# Mutating an antibody Fv against the flagellar protein FliL

The starting design was an antibody Fv modelled against the β-strands of the bacterial flagellar protein FliL.

Target sequence: MQIACLILFSAGLFATPLKAGEDGSSGSVLYYEISPSLVANLAKGGKYIRCDVQLMTKDEDFLEQMRLHGPAIRHELLLLLSEQDGKVIKTSQGKEQLRKQALESVSRVMKKIAGSDSVQALYFTTYYVK

Starting Fv: VH: EVQLVESGGGLVQPGGSLRLSCAASGFIFPLFSSNWVRQAPGKGLEWVGQILSITDDSTTHYAESVKGRFTISRDDSKNSLYLQMNSLKTEDTAVYYCARLDNKENPKDYWGQGTTVTVSS VL: DIVMTQTPLSLSVTPGQPASISCKSSQSLVDSDGFTALNWVLQKPGQSPQRLIYEVDDRDSGVPDRFSGSGSGTDFTLKISRVEAEDVGVYYCMQTLDLITFGQGTKLEIK

The two are predicted to dock like this:
């Protein structure tokens, strides 16, 4: 499969990979936004969490797989959020742990349903715990 | 650990130009709105302007006092934020901060240490 | 623009006593999701500003519980139940509903 962002890199000529100053091969950063905002009631320690999530990949085909399976990703994230203790996830450490757990959950579900876990990062772009 | 570091301040004459930079570590500028805030000597905080995230098309907004003279930009490849200040006036003398100012919980807001701009003839 | 008006502009407090700062906005700070975009920021002498409270009454991580916020709509209050020496500085209310606007600041001193 061809990555469109790499068309400037001549096809089939990989004898000297990554020597050019252009690291535009798999280096292009692509984002998938989980939309609309995730809102979940909390198991304890608070009322609810509302957040926006961005997933990062460098693989254009994987980006399309995330788009195709968006509902499954949302479902897994909402389940994870609903299990949280609001007092814990209000802290810096709790937020970072949750971010790691969310990334693992997305990776796991995508490997199961799409055969690939090329999600490289997950970011909270809004994050509100009441 | 997230840090914001401003640089590029200095002494400049009225009518001059200056470019401020803000470098971040542990933080990805393109995914967030970013702000410039200034504080004139002995005065309160004044919002200067913002650049929105890439998902909001990196739209910029400016305070009326600087509109048309100041330009905010972001270089996503360098994870850096800039403030280009043209046609500087003595009332632009201030400490300039870059900041992420969300109104919802992130573990904390982030402010740089500030860089001083002095506009004096 | 949304105007934020603080009172008092200066406050001198005996250590151990309470302090109260009022902030009024020219229009409601409640957004379409029911969030109220009112924050309190402290700038200690010689330091950068730092947020103390967001969403009216939520303390940032590490902020002592002697700080509390309250209010709704257009009227907001920051209270310090027992002022300590390290609380000296300038307190700002800040709205983030429509762009960003600060109040004039309240300078807190120990007498």
């Amino acid at each position: 499969m061809q990555i469109a962002c790499l068309i400037l890199f001549s096809a089939g000529l990989f004898a000297t990979p990554l020597k050019a100053g252009e690291d535009g091969s798999s280096g292009s950063v692509l984002y998938y936004e989980i939309s609309p905002s995730l809102v979940a009631n909390l198991a304890k320690g608070g009322k609810y969490i509302r957040c926006d999530v961005q997933l990062m990949t460098k693989d254009e085909d994987f980006l399309e797989q995330m788009r195709l399976h968006g509902p499954a990703i949302r479902h897994e994230l909402l389940l994870l959020l609903s299990e949280q203790d609001g007092k814990v996830i209000k802290t810096s450490q709790g937020k970072e742990q949750l971010r790691k757990q969310a990334l693992e959950s997305v990776s796991r579900v995508m490997k199961k349903i799409a055969g690939s876990d090329s999600v490289q990062a997950l970011y909270f772009t809004t994050y509100y715990v009441k | 650990e997230v840090q914001l570091v401003e640089s590029g301040g200095g002494l400049v004459q009225p009518g001059g130009s200056l470019r401020l930079s803000c470098a971040a570590s542990g933080f990805i500028f393109p995914l967030f709105s970013s702000n410039w805030v200034r504080q004139a000597p002995g005065k309160g905080l004044e919002w200067v302007g913002q650049i929105l995230s890439i998902t909001d098309d990196s739209t910029t907004h400016y305070a009326e006092s600087v509109k048309g003279r100041f330009t905010i930009s972001r270089d996503d490849s360098k994870n850096s934020l800039y403030l280009q200040m043209n046609s500087l006036k003595t009332e632009d003398t201030a400490v300039y901060y870059c900041a992420r100012l969300d109104n919802k919980e992130n573990p904390k807001d982030y402010w740089g240490q500030g860089t001083t701009v002095t506009v004096s003839s | 623009d949304i105007v934020m008006t603080q009172t008092p502009l200066s406050l001198s407090v005996t250590p151990g006593q309470p302090a109260s700062i009022s902030c009024k906005s020219s229009q409601s700070l409640v957004d379409s999701d029911g969030f109220t975009a009112l924050n309190w920021v402290l700038q200690k002498p010689g330091q950068s500003p730092q947020r103390l409270i967001y969403e009216v009454d939520d303390r940032d991580s590490g902020v002592p519980d002697r700080f509390s916020g309250s209010g709704s709509g257009t009227d907001f209050t920051l209270k310090i139940s027992r002022v300590e020496a390290e609380d000296v500085g300038v307190y700002y209310c800040m709205q983030t509903l429509d762009l960003i606007t600060f109040g004039q600041g309240t300078k807190l001193e120990i007498k």

H: and L: mark the binder's heavy and light chains, and unprefixed residues belong to FliL. Numbering is sequential along each chain. Every structure and binding outcome here came from computation, not experiment.

On the heavy side, H:I28, H:L31, H:F32 and H:I54 covered a patch made of Y31, Q54, Y123 and T125. H:P107 rested against S92 and K95, and H:K104 lay near the similarly charged R50. On the light side, L:F35, L:Y54 and L:E55 surrounded Y128, L:D33 paired with R50, and L:D57 and L:D58 formed salt bridges with K130.

Each round made one mutation in the template, meaning the best design up to that point.

## Round 1: H:E105→P

The model's output for H:E105→P, in CDR-H3, was greatly improved binding, and this variant became the template. The glutamate had only grazed Y127, whereas proline packed against Y128. The pose shifted, and neighbouring H:N106 gained contact with T126 and hydrogen bonds to the backbone of T125 and Y127. Proline restricts backbone motion, so it may have held the loop in a shape suited to that strand.

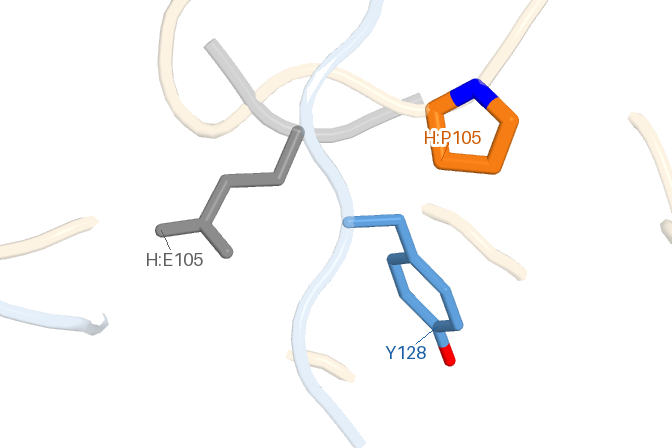
H:E105→P beside Y128, with the old side chain in gray (overlaid on the new pose), the new one in orange and the target residue in blue. Here and below, any dashes link polar atoms that lie close in one sampled model; a bond that most other predictions lack is treated as absent in the text.

## Round 2: H:P105→H

Once the binder acquired H:P105→H, the complex was predicted to be far less stable, so proline stayed. With its packing on Y128 removed, the Fv could not be placed reliably. Histidine is larger and leaves the backbone freer, and either difference could have mattered.

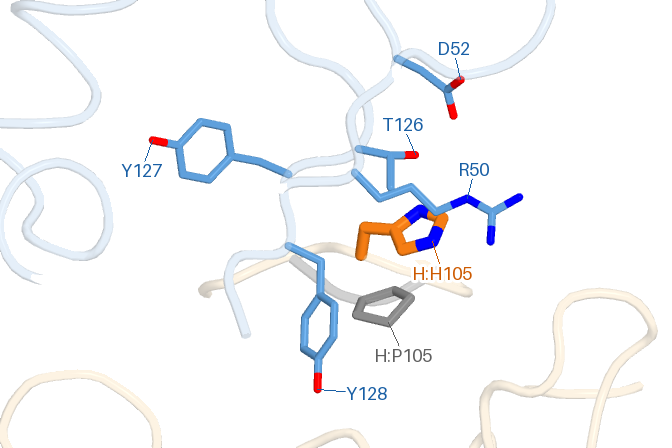
H:P105→H overlaid on the earlier pose, near R50, D52 and T126 to Y128.

## Round 3: H:N106→E

H:N106→E, next along CDR-H3, was computed to be strongly unfavorable and was dropped. Glutamate formed a salt bridge with K95 but gave up the backbone hydrogen bonds to T125 and Y127, and L:D58 lost its packing on Y128. An amide can both donate and accept hydrogen bonds, while a carboxylate only accepts, which probably suited the strand poorly.

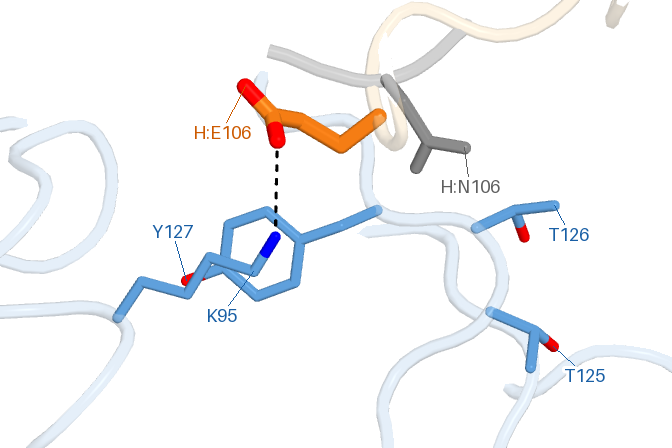
H:N106→E with K95, T125, T126 and Y127.

## Round 4: H:N106→F

Next came H:N106→F, which sharply lowered predicted affinity relative to the template and was discarded. No dependable pose emerged to explain this, although a phenyl ring could not have reproduced asparagine's hydrogen bonds.

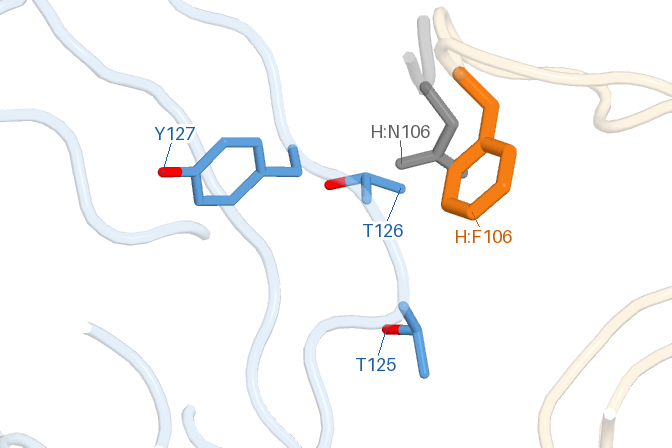
H:N106→F beside T125, T126 and Y127.

## Round 5: H:N106→T

The modelled affinity with H:N106→T trailed the template's by a wide margin, so asparagine remained. Threonine only brushed T125 to Y127, and new packing of H:T55 on E33 did not compensate. Being small and polar was apparently insufficient without the amide's reach and geometry.

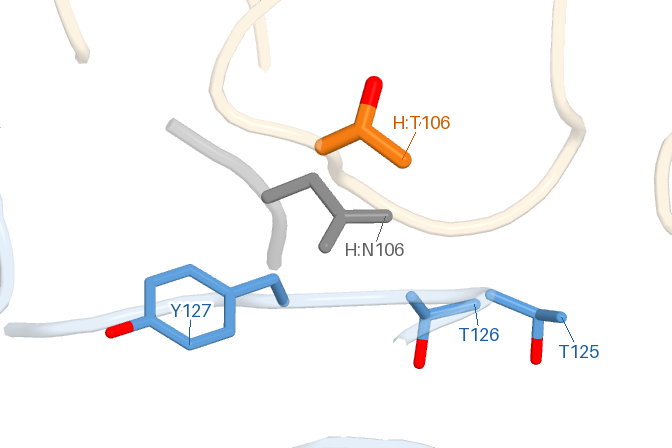
H:N106→T facing T125, T126 and Y127.

## Round 6: L:D33→Y

With L:D33→Y, in CDR-L1, predicted binding came out stronger, and the mutation was carried forward. Aspartate had made a salt bridge with R50. Tyrosine instead lay against P36 and V39 and hydrogen-bonded to the S37 backbone. Meanwhile H:T55 gained packing on Y31 and E33, plus a hydrogen bond to E33. Covering a nonpolar patch while keeping a polar anchor plausibly outweighed the lost charge pair.

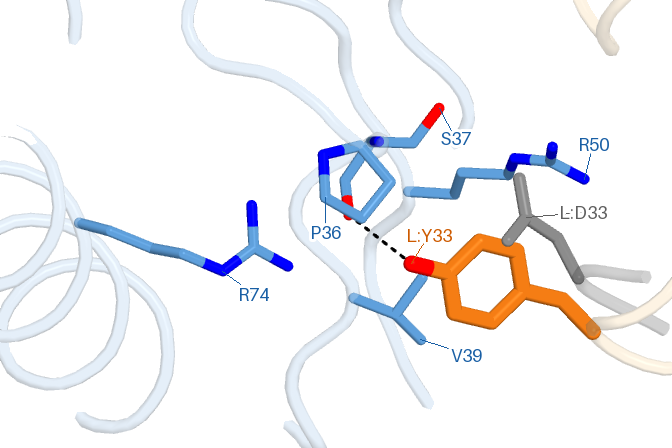
L:D33→Y among P36, S37, V39, R50 and R74, overlaid in the new pose.

## Round 7: H:D56→R

For H:D56→R, in CDR-H2, the model reported improved binding, and the template was updated. Aspartate had sat close to the negatively charged E33. Arginine packed against that glutamate, formed a salt bridge with it and hydrogen-bonded to S35, so the likely benefit was repulsion turned into attraction.

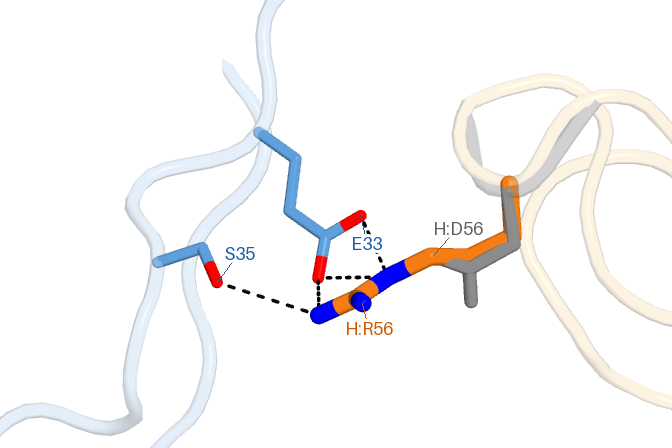
H:D56→R with E33 and S35, overlaid in the new pose.

## Round 8: H:F32→Y

With the binder carrying H:F32→Y in CDR-H1, the complex was expected to be about as stable as before, and phenylalanine was kept. Both rings rested on T125, and the added hydroxyl found no evident partner.

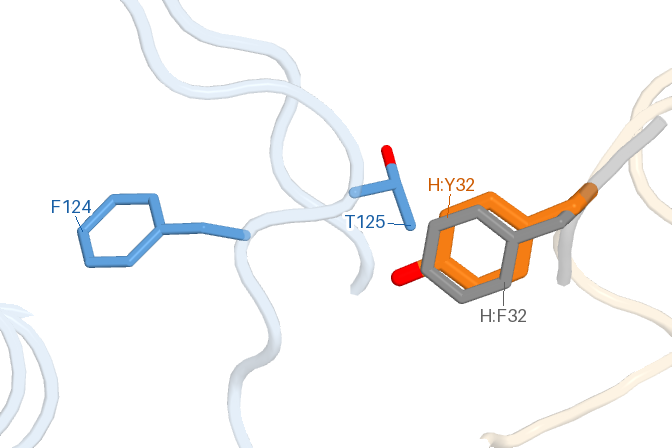
H:F32→Y near F124 and T125.

## Round 9: L:F35→P

The prediction for L:F35→P, in CDR-L1, was highly unfavorable, leaving the template unchanged. Phenylalanine had spanned Y48, R50 and Y128, but proline reached only Y48. The pose moved, separating H:L31 from T125 and H:D102 from T126 and breaking the hydrogen bond from H:R56 to S35. The aromatic ring may have helped seat both chains, though proline could also have distorted the loop.

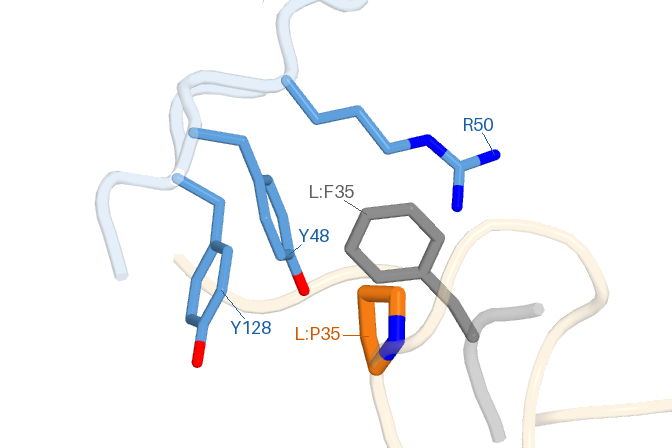
L:F35→P with Y48, R50 and Y128.

## Round 10: L:Y33→R

Relative to the template, L:Y33→R greatly lowered computed affinity and was set aside. Arginine kept the hydrogen bond to the S37 backbone, but lost the packing on P36 and V39 and brought positive charge near R74. CDR-H3 also lost contacts with T125, T126 and Y128, although H:P107 gained one with Y127. Tyrosine's advantage therefore seemed to involve more than its hydrogen bond.

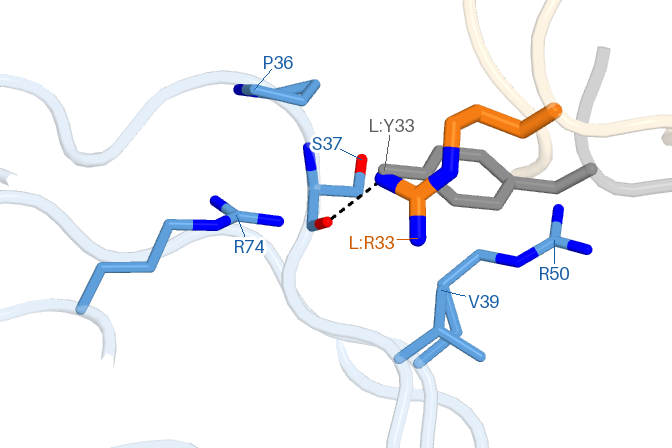
L:Y33→R among P36, S37, V39, R50 and R74.

## Round 11: L:D57→M

The predicted affinity conferred by L:D57→M, in CDR-L2, roughly equalled that of the template, which kept its aspartate. A salt bridge with K130 gave way to a glancing contact. That bridge seemed dispensable, perhaps because L:D58 also paired with K130.

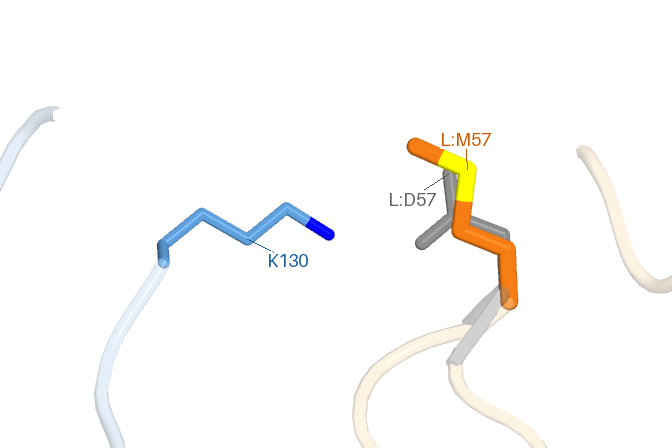
L:D57→M next to K130.

## Round 12: H:K104→D

With H:K104→D, in CDR-H3, modelled binding came out much weaker, so lysine stayed. Despite their like charges, lysine had packed against R50 while forming a salt bridge with D52. Aspartate instead paired with K95 and lay against T126 and Y127. Contacts of H:R56 with S35, H:D102 with T126 and H:P105 with R50 disappeared. The D52 pairing may have helped position the loop, which would make the apparent charge clash worth tolerating.

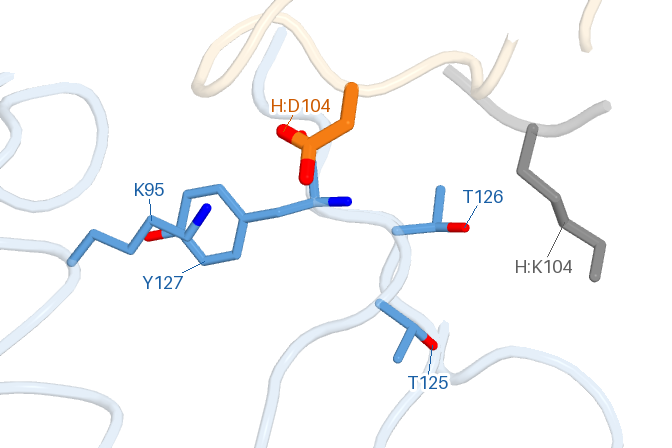
H:K104→D with K95 and T125 to Y127, overlaid in the new pose.

## Round 13: H:F32→T

The model returned severely impaired binding for H:F32→T, and it was not adopted. Threonine made no consistent target contact where the ring had covered T125. H:R100 gained a hydrogen bond to the T125 backbone without making up the loss. Since tyrosine had been tolerated, this position appeared to need aromatic bulk.

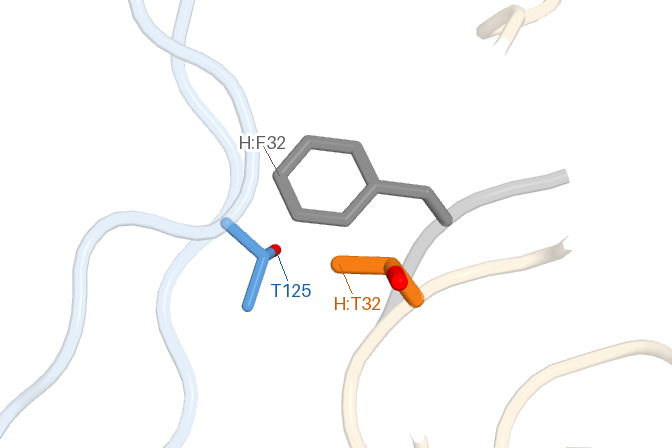
H:F32→T beside T125.

## Round 14: H:P105→Q

Given H:P105→Q, the complex was predicted to be much less stable, and proline was retained. Glutamine still packed against Y128 and now hydrogen-bonded to R50. However, H:N106 lost its T126 packing and its bond to the Y127 backbone, and H:R56 lost its bond to S35. Together with the glutamate and histidine results, this suggested that proline mattered mainly by shaping the loop.

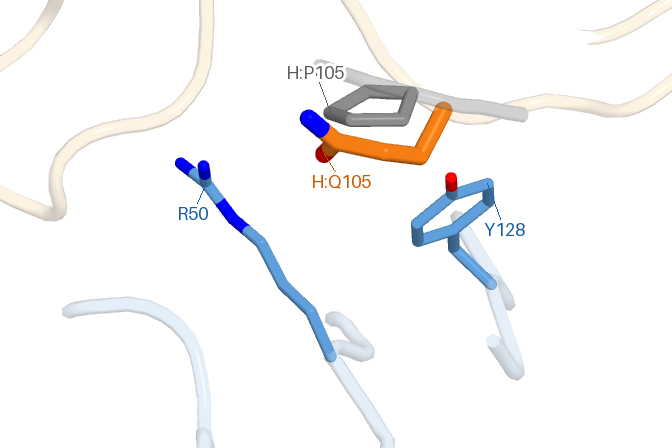
H:P105→Q with R50 and Y128.

## Round 15: H:L31→G

H:L31→G, in CDR-H1, was modelled as very unfavorable and was rejected. Leucine had nestled against Y31, Q54 and T125, and the glycine variant had no trustworthy pose. Removing the side chain presumably left that patch uncovered and loosened the loop.

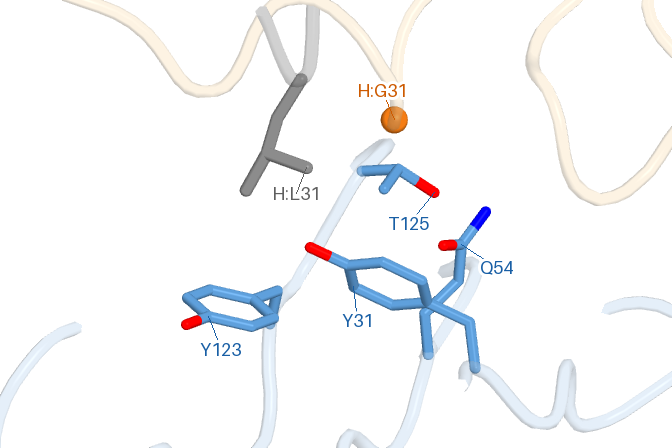
H:L31→G near Y31, Q54, Y123 and T125.

## Round 16: H:L31→K

With H:L31→K, expected affinity fell far below the template's, so leucine stayed. Again the pose was too uncertain to supply an explanation. Lysine offered length, but its charged, unbranched chain was probably a poor substitute for leucine's compact nonpolar packing.

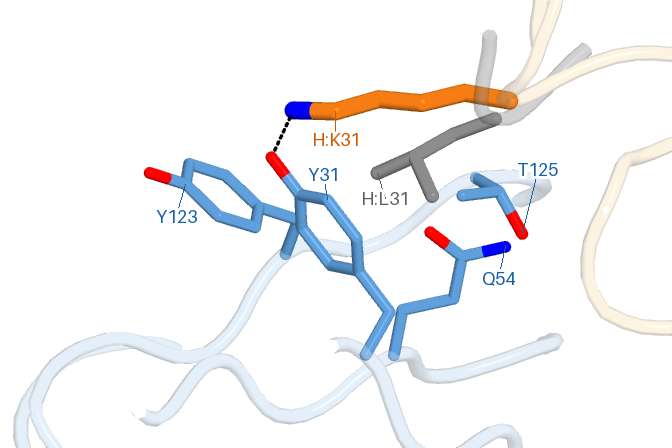
H:L31→K near Y31, Q54, Y123 and T125.

## The resulting design and what FliL wanted

The best design was the template from round 7, carrying H:E105→P, L:D33→Y and H:D56→R. It was predicted to bind far better than the start, with a confidently modelled interface.

Final Fv: VH: EVQLVESGGGLVQPGGSLRLSCAASGFIFPLFSSNWVRQAPGKGLEWVGQILSITRDSTTHYAESVKGRFTISRDDSKNSLYLQMNSLKTEDTAVYYCARLDNKPNPKDYWGQGTTVTVSS VL: DIVMTQTPLSLSVTPGQPASISCKSSQSLVDSYGFTALNWVLQKPGQSPQRLIYEVDDRDSGVPDRFSGSGSGTDFTLKISRVEAEDVGVYYCMQTLDLITFGQGTKLEIK

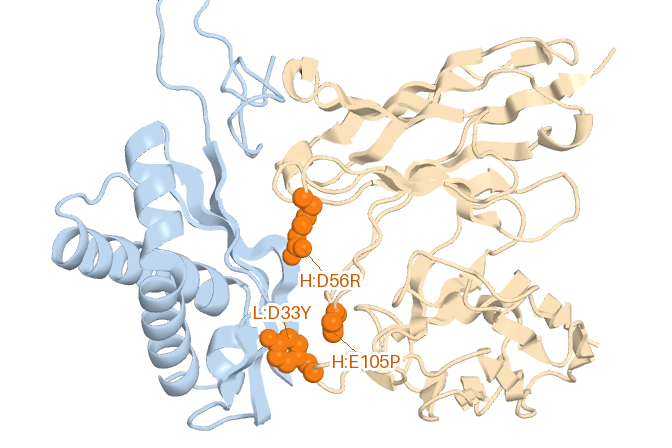
The whole final complex, with FliL in pale blue, the Fv in pale orange and side chains that differ from the start as orange spheres.

The predictions favored a CDR-H3 fitted to the strand from T125 to Y128, with rigid H:P105 against Y128, the H:N106 amide bonded to the target backbone, and positive H:K104 reaching D52. Around it, they favored nonpolar H:L31 on Y31, Q54 and T125, an aromatic ring at H:32 over T125, and L:F35 across Y48, R50 and Y128. Along the stretch from E33 to V39, they preferred arginine at H:56 and tyrosine at L:33. L:57 tolerated losing its charge.

They disfavored shrinking the nonpolar anchors, placing positive charge at H:31 or L:33, and every tested replacement of H:K104, H:P105 or H:N106, even those offering a new salt bridge to K95.